# Designing an antibody Fv against a TFIIB-type zinc ribbon protein

The target is a TFIIB-type zinc ribbon-containing protein from Methanomicrobia, possibly one domain of it.

Target sequence: MEEDFSIEPDEKMIKVCPVCGNSDLYYEAGGYMGMVYHCKNCGYIGSLVVEANEEMIKKIKEDYRSEKDKKNE

Starting Fv, numbered sequentially along each chain: VH: QVQLVQSGAEVKKPGASVKVSCKASGYNFTRLIFNWVRQAPGQGLEWIGWIFALIGRAKYNEKFKGRVTMTRDTSISTAYMELSRLRSDDTAVYYCATRPVSPNNYGQYWGQGTLVTVSS VL: DIQMTQSPSSLSASVGDRVTITCKASQNVFRFLAWFQQKPGKAPKALIYSATSLSSGVPSRFSGSGSGTDFTLTISSLQPEDFATYYCQQSGGQRVTFGQGTKLEIK

This is the structural model for those sequences.
Amino acid sequence: MEEDFSIEPDEKMIKVCPVCGNSDLYYEAGGYMGMVYHCKNCGYIGSLVVEANEEMIKKIKEDYRSEKDKKNE
Amino acid sequence: QVQLVQSGAEVKKPGASVKVSCKASGYNFTRLIFNWVRQAPGQGLEWIGWIFALIGRAKYNEKFKGRVTMTRDTSISTAYMELSRLRSDDTAVYYCATRPVSPNNYGQYWGQGTLVTVSS
Amino acid sequence: DIQMTQSPSSLSASVGDRVTITCKASQNVFRFLAWFQQKPGKAPKALIYSATSLSSGVPSRFSGSGSGTDFTLTISSLQPEDFATYYCQQSGGQRVTFGQGTKLEIK
Repeated sequence: MEEDFSIEPDEKMIKVCPVCGNSDLYYEAGGYMGMVYHCKNCGYIGSLVVEANEEMIKKIKEDYRSEKDKKNE
Repeated sequence: QVQLVQSGAEVKKPGASVKVSCKASGYNFTRLIFNWVRQAPGQGLEWIGWIFALIGRAKYNEKFKGRVTMTRDTSISTAYMELSRLRSDDTAVYYCATRPVSPNNYGQYWGQGTLVTVSS
Repeated sequence: DIQMTQSPSSLSASVGDRVTITCKASQNVFRFLAWFQQKPGKAPKALIYSATSLSSGVPSRFSGSGSGTDFTLTISSLQPEDFATYYCQQSGGQRVTFGQGTKLEIK
């Protein structure tokens, strides 16, 4: 059992894209245990999602924007 | 592109702890996921866990849960794996391996390995 | 827990041979499968990612195929430097699992 992504009683966690931090994800059906997550915001496709609180989501989003800004320079 | 340089070999006694470091360069450290993998002499590869450098979230193989801790220090672009209550069957080469977190999740890069020997 | 089973565990082959190594997952891992080459005393080296995509700098004689649960690594014309141990790795879940390895020896 994976407890690293479990919701603690006093802390809210949601599943977000590890690339951009957005929660607008959809799932590709694959049987009992297989999932493919698609991020509608940045186009990430993968099996990994991150359970994150507001502070972590903010960090992911800020880091994503910073990477995009460097690319536009 | 990504380069990973690990700390040197260690000799430990049973019951001790070891902390292996993995310094990354050539990519934005916070955009990396670090896997830790070990290989006992003459054996295959065994996954220990991973850590997402940006937020410090980790996932561990159940076999090691309670004995392993993965951390990082973003100021020096370094990931760490600490294994406690060492036993002789923890003798192995410990690897860090990483890949960029990107929309098209490509490529994996490996450190040179760190031999940890646990003996009386 | 997703188990990865490689076949064969070892094989002997000659330079110029076509070699196939298979990897079977206990559950659907989609295309989230990678192949690695490891030579004695060295860290593993990435060969294939996403089941079929060739990693940078890897010779075109290496190819991967499959999706879901059944995967194959093919070396179309074996070279002397290809004698090594090969591992598959799944990342289709939140955990990573390796196959037990396939040792490729010179005949």

Every structure and outcome here is a computed prediction, and none comes from an experiment.

## CDR-H2 and the light-chain loops

What happens when H:p.Ile55Trp, H:p.Val101Phe and L:p.Ser91Thr are made together? Computed binding goes down sharply from the starting design, our first template. In the template, H:Ile55 rests against target Met56 and Ile60, H:Val101 meets Pro18 and Val19, and the backbone of L:Ser91 hydrogen-bonds to Ser47. The new design cannot be placed reliably. Crowding by the two rings is plausible, but no single change can be blamed.

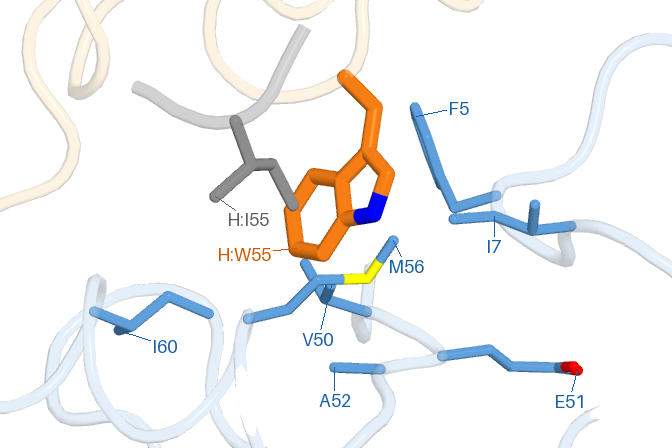
H:p.Ile55Trp near target Met56 and Ile60, with the old side chain in gray, the new one in orange and target residues in blue. These views use one predicted model apiece and draw its polar contacts as dashes; only those that persist from model to model count as bonds in the text.

How does L:p.Gln94Ile fare on its own? It is predicted to be deleterious. The CDR-L3 glutamine hydrogen-bonds to the backbone of target Ser47 and lies against Leu48. Isoleucine has no polar side-chain group to make that bond, and it finds no lasting contact in exchange.

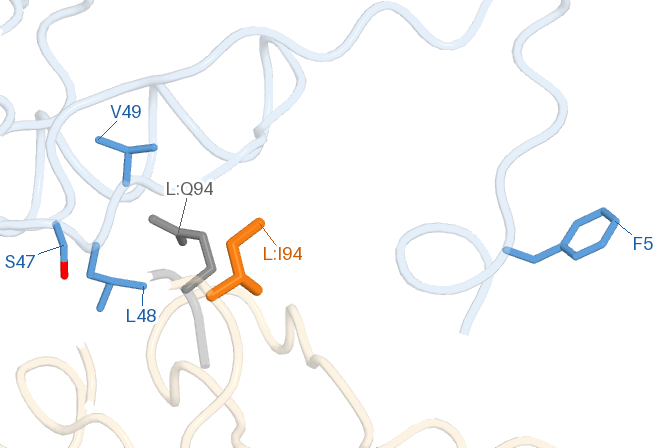
L:p.Gln94Ile beside target Ser47 and Leu48.

What about L:p.Gln94Gly, combined with H:p.Arg57Lys and H:p.Ser102Thr? This design is predicted to be neutral, so the template stays. H:Lys57 trades arginine's contact with target Met56 for a hydrogen bond to the Glu51 backbone, while position H:102 remains at the fringe of Val19 and Tyr44. L:Gly94 only grazes Ser47, so either the glutamine's contacts are dispensable or another change compensates.

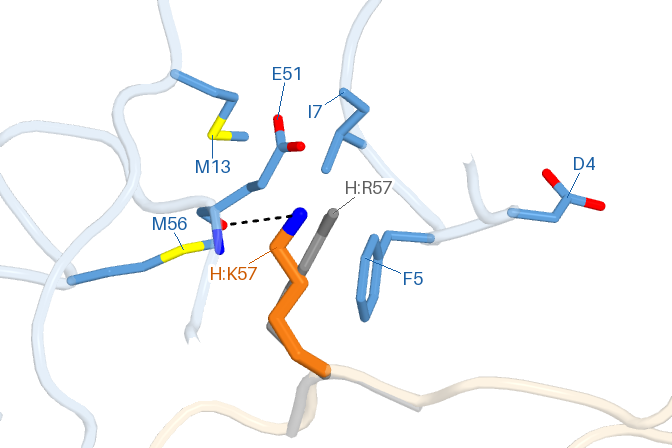
H:p.Arg57Lys with target Glu51 and Met56.

What comes of pairing H:p.Leu54Phe with L:p.Phe30His? The design is less likely to bind, by the model, and its position on the target is uncertain. H:Leu54 normally sits against the helix at target Lys59, Ile60 and Asp63, while L:Phe30 covers Gly30, Gly34, Met35 and Val36. Extra bulk at the first site or extra polarity at the second could be responsible.

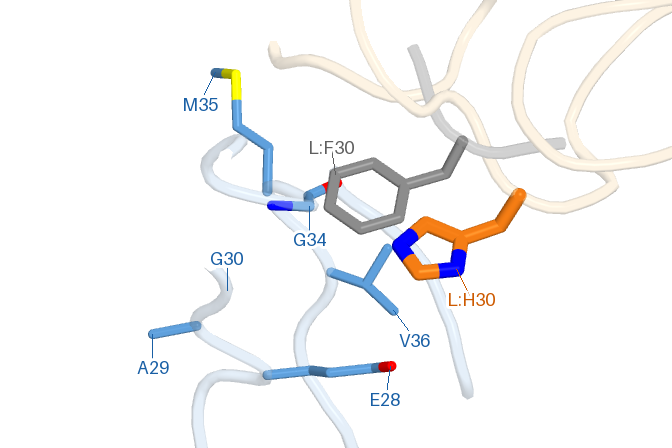
L:p.Phe30His near target Gly30, Gly34, Met35 and Val36.

And if L:p.Gln94Gly comes with H:p.Ala58Thr? Computed binding holds level, and neither change is kept. Position H:58 makes no persistent contact with either side chain, and L:Gly94 again just brushes target Ser47. Glycine now appears tolerated in two settings, so lost glutamine contacts alone do not explain the isoleucine result. A bulky, branched side chain may carry a cost of its own there.

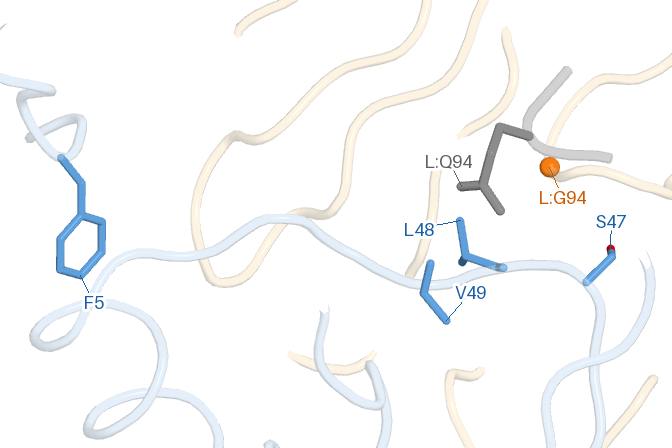
L:p.Gln94Gly beside target Ser47 and Leu48.

## Around the target's helix and Val19

What do H:p.Arg31Lys, H:p.Leu54Tyr and H:p.Pro103Glu do together? They bring a large predicted loss, with no dependable placement of the Fv. In the template, H:Arg31 of CDR-H1 links two parts of the target: it hydrogen-bonds to the Val19 backbone and forms a salt bridge with Asp63 on the helix, also touching Glu67. Lysine keeps the charge but has less reach and fewer hydrogen-bonding options. The design also enlarges H:Leu54 against the helix and puts a charge where H:Pro103 meets Val19, so any of the three could contribute.

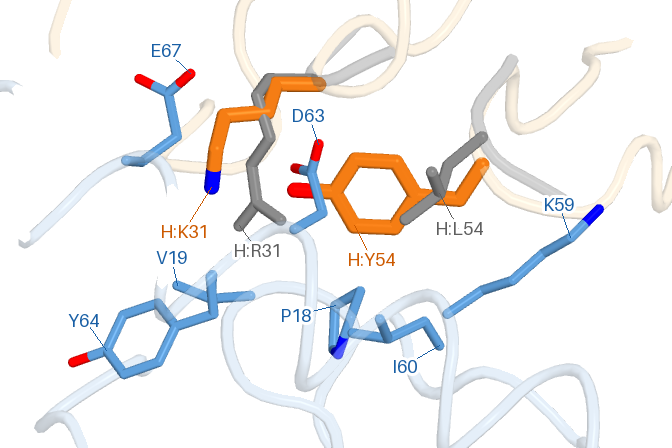
H:p.Arg31Lys and H:p.Leu54Tyr, laid onto the template's pose, near target Val19, Lys59, Ile60 and Asp63.

How does the set H:p.Trp50Met, L:p.Phe30Met and L:p.Gln94Arg compare? It is inferior by the score. H:Met50 loses the tryptophan's hold on target Leu48, L:Met30 only skims the patch around Val36, and L:Arg94 leaves Ser47 and Leu48 for a glancing contact with Met33. H:Asn105 gains contacts with Tyr44 and the Ile45 backbone, apparently too little to compensate. Flexible chains may be poor substitutes for the two broad aromatic faces.

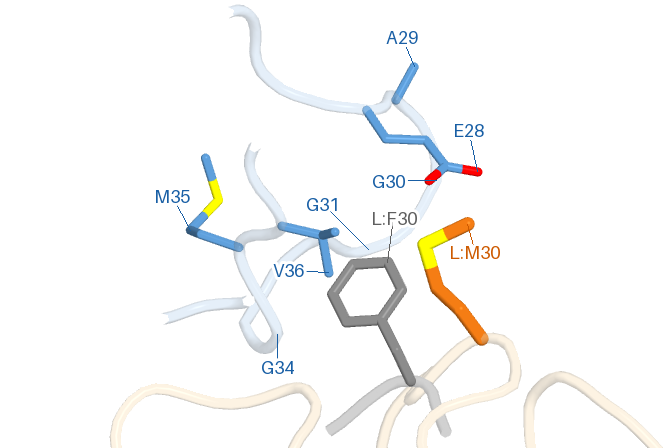
L:p.Phe30Met among target Glu28, Ala29, Gly31 and Val36.

What does H:p.Ile55Thr do alone? Computed binding goes down. Threonine still reaches target Met56 but loses Ile60, and although CDR-L1 picks up contacts, H:Arg31 no longer lies against Glu67, nor L:Gln94 against Leu48. A smaller, more polar residue probably covers this hydrophobic face of the helix less well.

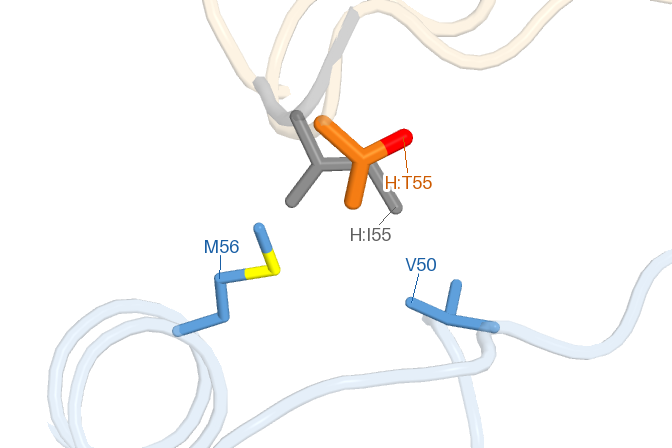
H:p.Ile55Thr near target Val50 and Met56, with the old binder laid onto the new pose.

What is the effect of H:p.Ile55Trp alongside H:p.Lys59Tyr? This design is far less likely to bind, by the model, which cannot settle on a complex. H:Lys59 has no regular target contact to lose, so suspicion falls on replacing H:Ile55 against target Met56 and Ile60. Both tryptophan designs fare very poorly, suggesting limited room, though neither tests it alone.

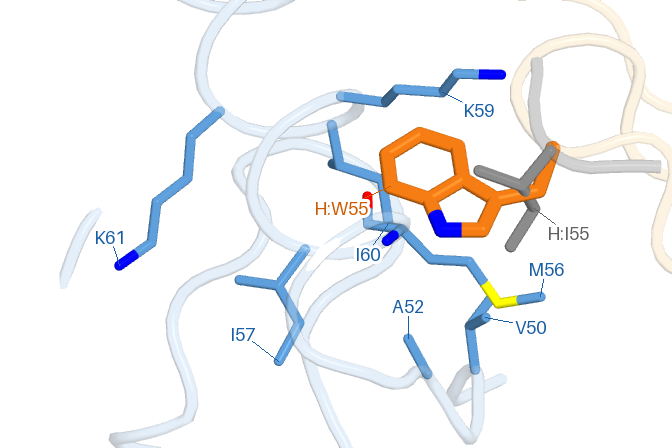
H:p.Ile55Trp, laid onto the template's pose, near target Met56 and Ile60.

Where do H:p.Asn28Asp, H:p.Arg31Leu and L:p.Gly93Asn lead? They are predicted to be strongly deleterious, and no trustworthy pose emerges. H:Asn28 hydrogen-bonds to target Glu67 in the template, so aspartate would set one negative charge beside another. Leucine cannot replace the salt bridge from H:Arg31 to Asp63, and L:Asn93 adds a side chain near Ser47. The shares of the loss cannot be separated.

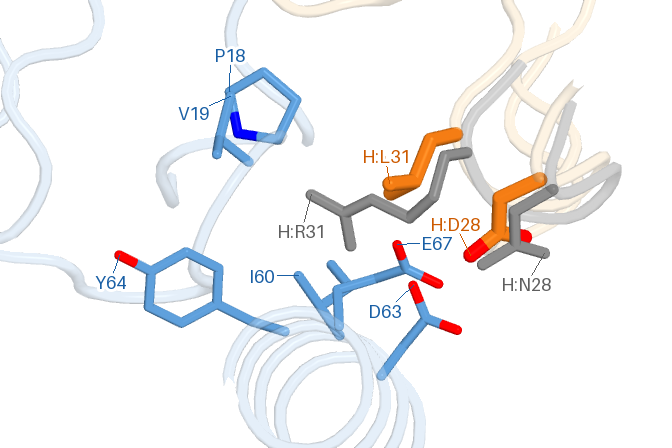
H:p.Arg31Leu and H:p.Asn28Asp, laid onto the template's pose, near target Val19, Asp63 and Glu67.

How about H:p.Asn28Thr with H:p.Ile55Leu? The pair is level with the template by the score and is not carried forward. H:Thr28 preserves the hydrogen bond to target Glu67, and H:Leu55 keeps Met56 and Ile60 while reaching Phe5. Framework residues H:Arg72 and H:Thr74 also engage Glu2, without a net benefit. Both changes conserve the chemistry of their sites, which probably explains the tolerance.

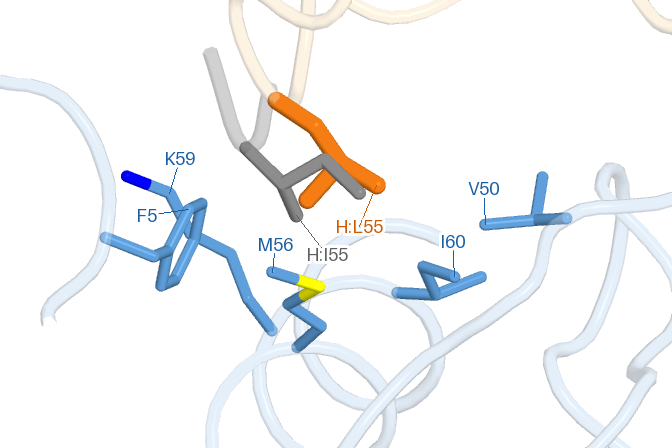
H:p.Ile55Leu with target Phe5, Met56 and Ile60.

What does the single change H:p.Arg31Phe show? Computed binding falls steeply, and the model no longer docks the Fv with confidence. A phenyl ring can supply neither the hydrogen bond to the target's Val19 backbone nor the salt bridge to Asp63. With nothing else altered, this is the clearest evidence that the arginine matters.

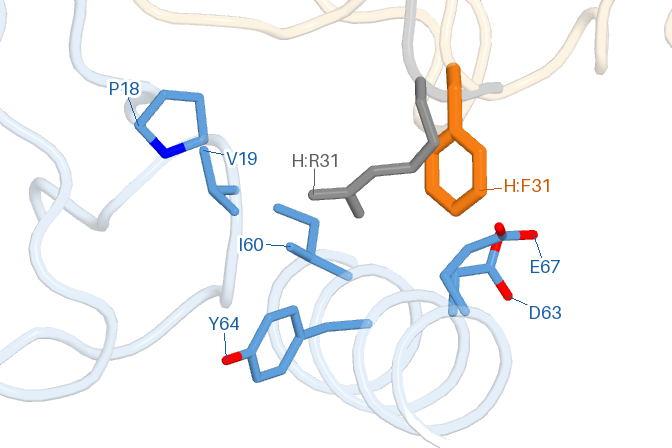
H:p.Arg31Phe near target Val19, Asp63 and Glu67.

And H:p.Val101Phe by itself? It is a predicted loss. The CDR-H3 valine touches both target Pro18 and Val19, whereas phenylalanine keeps only Pro18, and nearby H:Pro103 loses Val19 too. The ring seems to disturb the loop's fit. This loss is milder than that of the opening triple design, so the other changes there probably added to the damage.

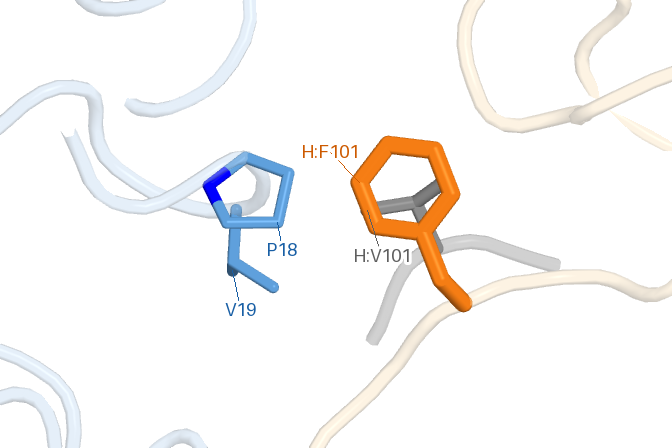
H:p.Val101Phe beside target Pro18 and Val19.

## The surface from Pro18 to Glu51

What follows from H:p.Ile33Leu, H:p.Phe52Tyr and H:p.Arg57Lys? The design is more likely to bind, by the model, and becomes the template with all three changes. H:Leu33 sits firmly against target Leu48, which isoleucine hardly reached. H:Tyr52 gives up Ile60 but keeps Pro18 and Val50 and hydrogen-bonds to the Pro18 backbone. H:Lys57 bonds to the Glu51 backbone while retaining Met56. H:Arg31 also gains backbone bonds to Pro18 and Ile60, so the benefit may be spread over several sites.

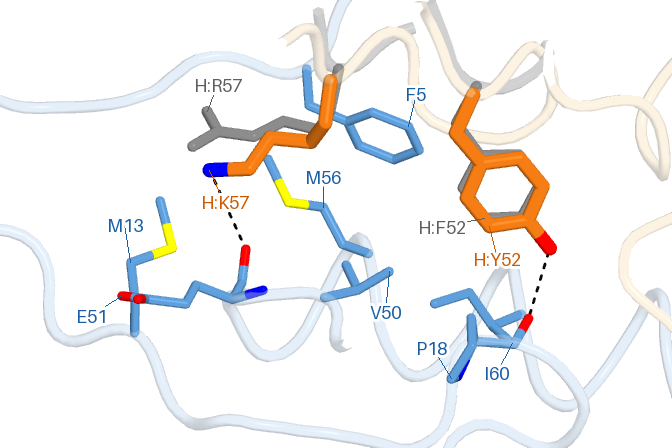
H:p.Arg57Lys and H:p.Phe52Tyr with target Pro18, Val50, Glu51 and Met56.

What if H:p.Tyr52Phe reverses one of those changes? The reversal is predicted to be neutral, and the template keeps its tyrosine. Phenylalanine loses the hydrogen bond but still covers target Pro18 and Val50, so the hydroxyl appears to add little. The preceding gain more likely comes from H:Leu33, H:Lys57 or the two together.

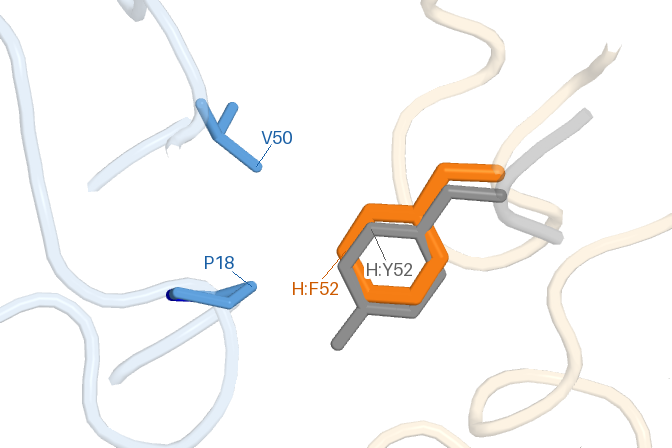
H:p.Tyr52Phe against target Pro18 and Val50.

## CDR-L3 and CDR-H3

How does L:p.Gly92Leu perform? Computed binding goes up, and the leucine joins the template. Glycine lies only loosely near target Gly34, Met35 and Ser47. Leucine settles against Gly34 and Met35, and its backbone hydrogen-bonds to Ser47, while H:Val101 exchanges Val19 for Leu48. The gain belongs to this one change, probably because a nonpolar side chain fills space that glycine leaves empty.

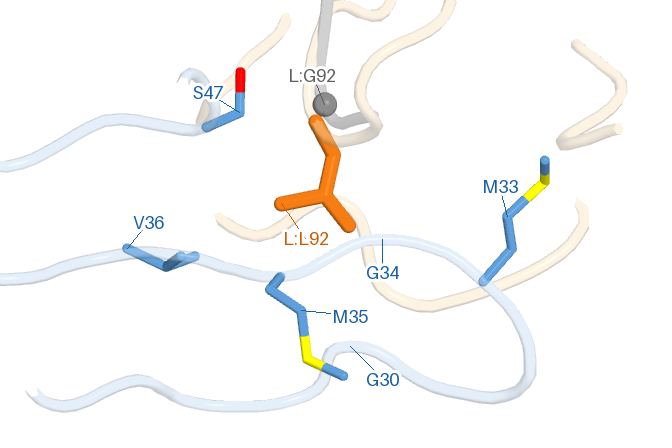
L:p.Gly92Leu with target Gly34, Met35 and Ser47.

What happens with H:p.Thr30Lys, L:p.Leu92Ser and L:p.Gln94Gly? The design is inferior to the template by the score. H:Lys30 turns a hydrogen bond with target Asp63 into a salt bridge, but L:Ser92 loses the close fit to Gly34 and Met35, and L:Gly94 loses its bond to Ser47. The Fv shifts, bringing H:Arg72 near the like-charged target Lys59. Since L:Gly94 was tolerated earlier, removing the leucine is a likely cause, though H:Lys30 may contribute.

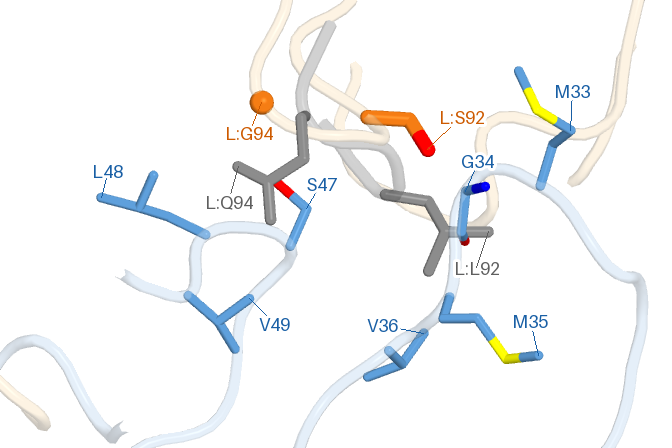
L:p.Leu92Ser and L:p.Gln94Gly near target Gly34, Met35 and Ser47.

What do H:p.Arg99Tyr and H:p.Pro103Lys bring? They give a predicted gain, and both are kept. H:Arg99 only brushes target Leu48, and its tyrosine replacement makes no consistent contact. At H:103, proline's contact with Val19 gives way to lysine lying against Tyr44, where a long, positively charged side chain can suit an aromatic ring. That may help, but neither change is tested alone, and the contacts do not reveal what the tyrosine does.

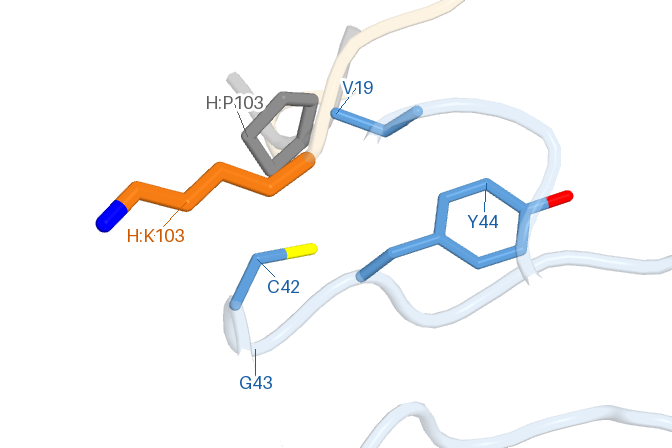
H:p.Pro103Lys near target Val19 and Tyr44.

## What the target asks of a binder

This last design is the best overall, with a confidently modelled interface, and is far more likely to bind than the start, by the model. It carries H:p.Ile33Leu, H:p.Phe52Tyr, H:p.Arg57Lys, H:p.Arg99Tyr, H:p.Pro103Lys and L:p.Gly92Leu.

Final Fv: VH: QVQLVQSGAEVKKPGASVKVSCKASGYNFTRLLFNWVRQAPGQGLEWIGWIYALIGKAKYNEKFKGRVTMTRDTSISTAYMELSRLRSDDTAVYYCATYPVSKNNYGQYWGQGTLVTVSS VL: DIQMTQSPSSLSASVGDRVTITCKASQNVFRFLAWFQQKPGKAPKALIYSATSLSSGVPSRFSGSGSGTDFTLTISSLQPEDFATYYCQQSLGQRVTFGQGTKLEIK

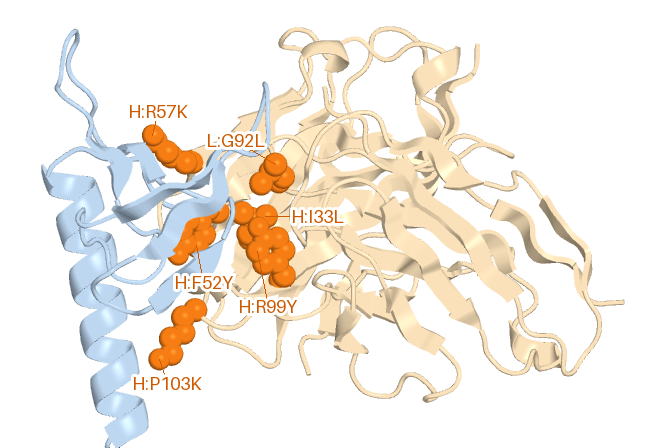
The final complex, with the target in pale blue, the binder in pale orange and side chains that differ from the start as orange spheres.

The predictions favor arginine at H:31, linking target Asp63 to the backbone at Pro18 and Val19, with uncharged polar residues at H:28 and H:30 facing Glu67 and Asp63. Along the target helix they favor medium aliphatic side chains: leucine at H:54, and isoleucine or leucine at H:55. Position H:52 takes either phenylalanine or tyrosine against Pro18 and Val50, and H:101 prefers valine to phenylalanine.

On the light chain, leucine at L:92 against target Gly34 and Met35 is the best-supported addition. The best design also retains H:Trp50 on Leu48, and L:Phe30 and L:Phe32 on Val36. H:Leu33 at Leu48, H:Lys57 at Glu51 and H:Lys103 at Tyr44 are favored as members of combinations, as is H:Tyr99.

The predictions argue against replacing H:Arg31, putting threonine at H:55, placing isoleucine at L:94 or enlarging H:Val101 to a ring. Less directly, they discourage aromatics at H:54 and H:55, an acid facing target Glu67, and giving up the rings at H:50 and L:30.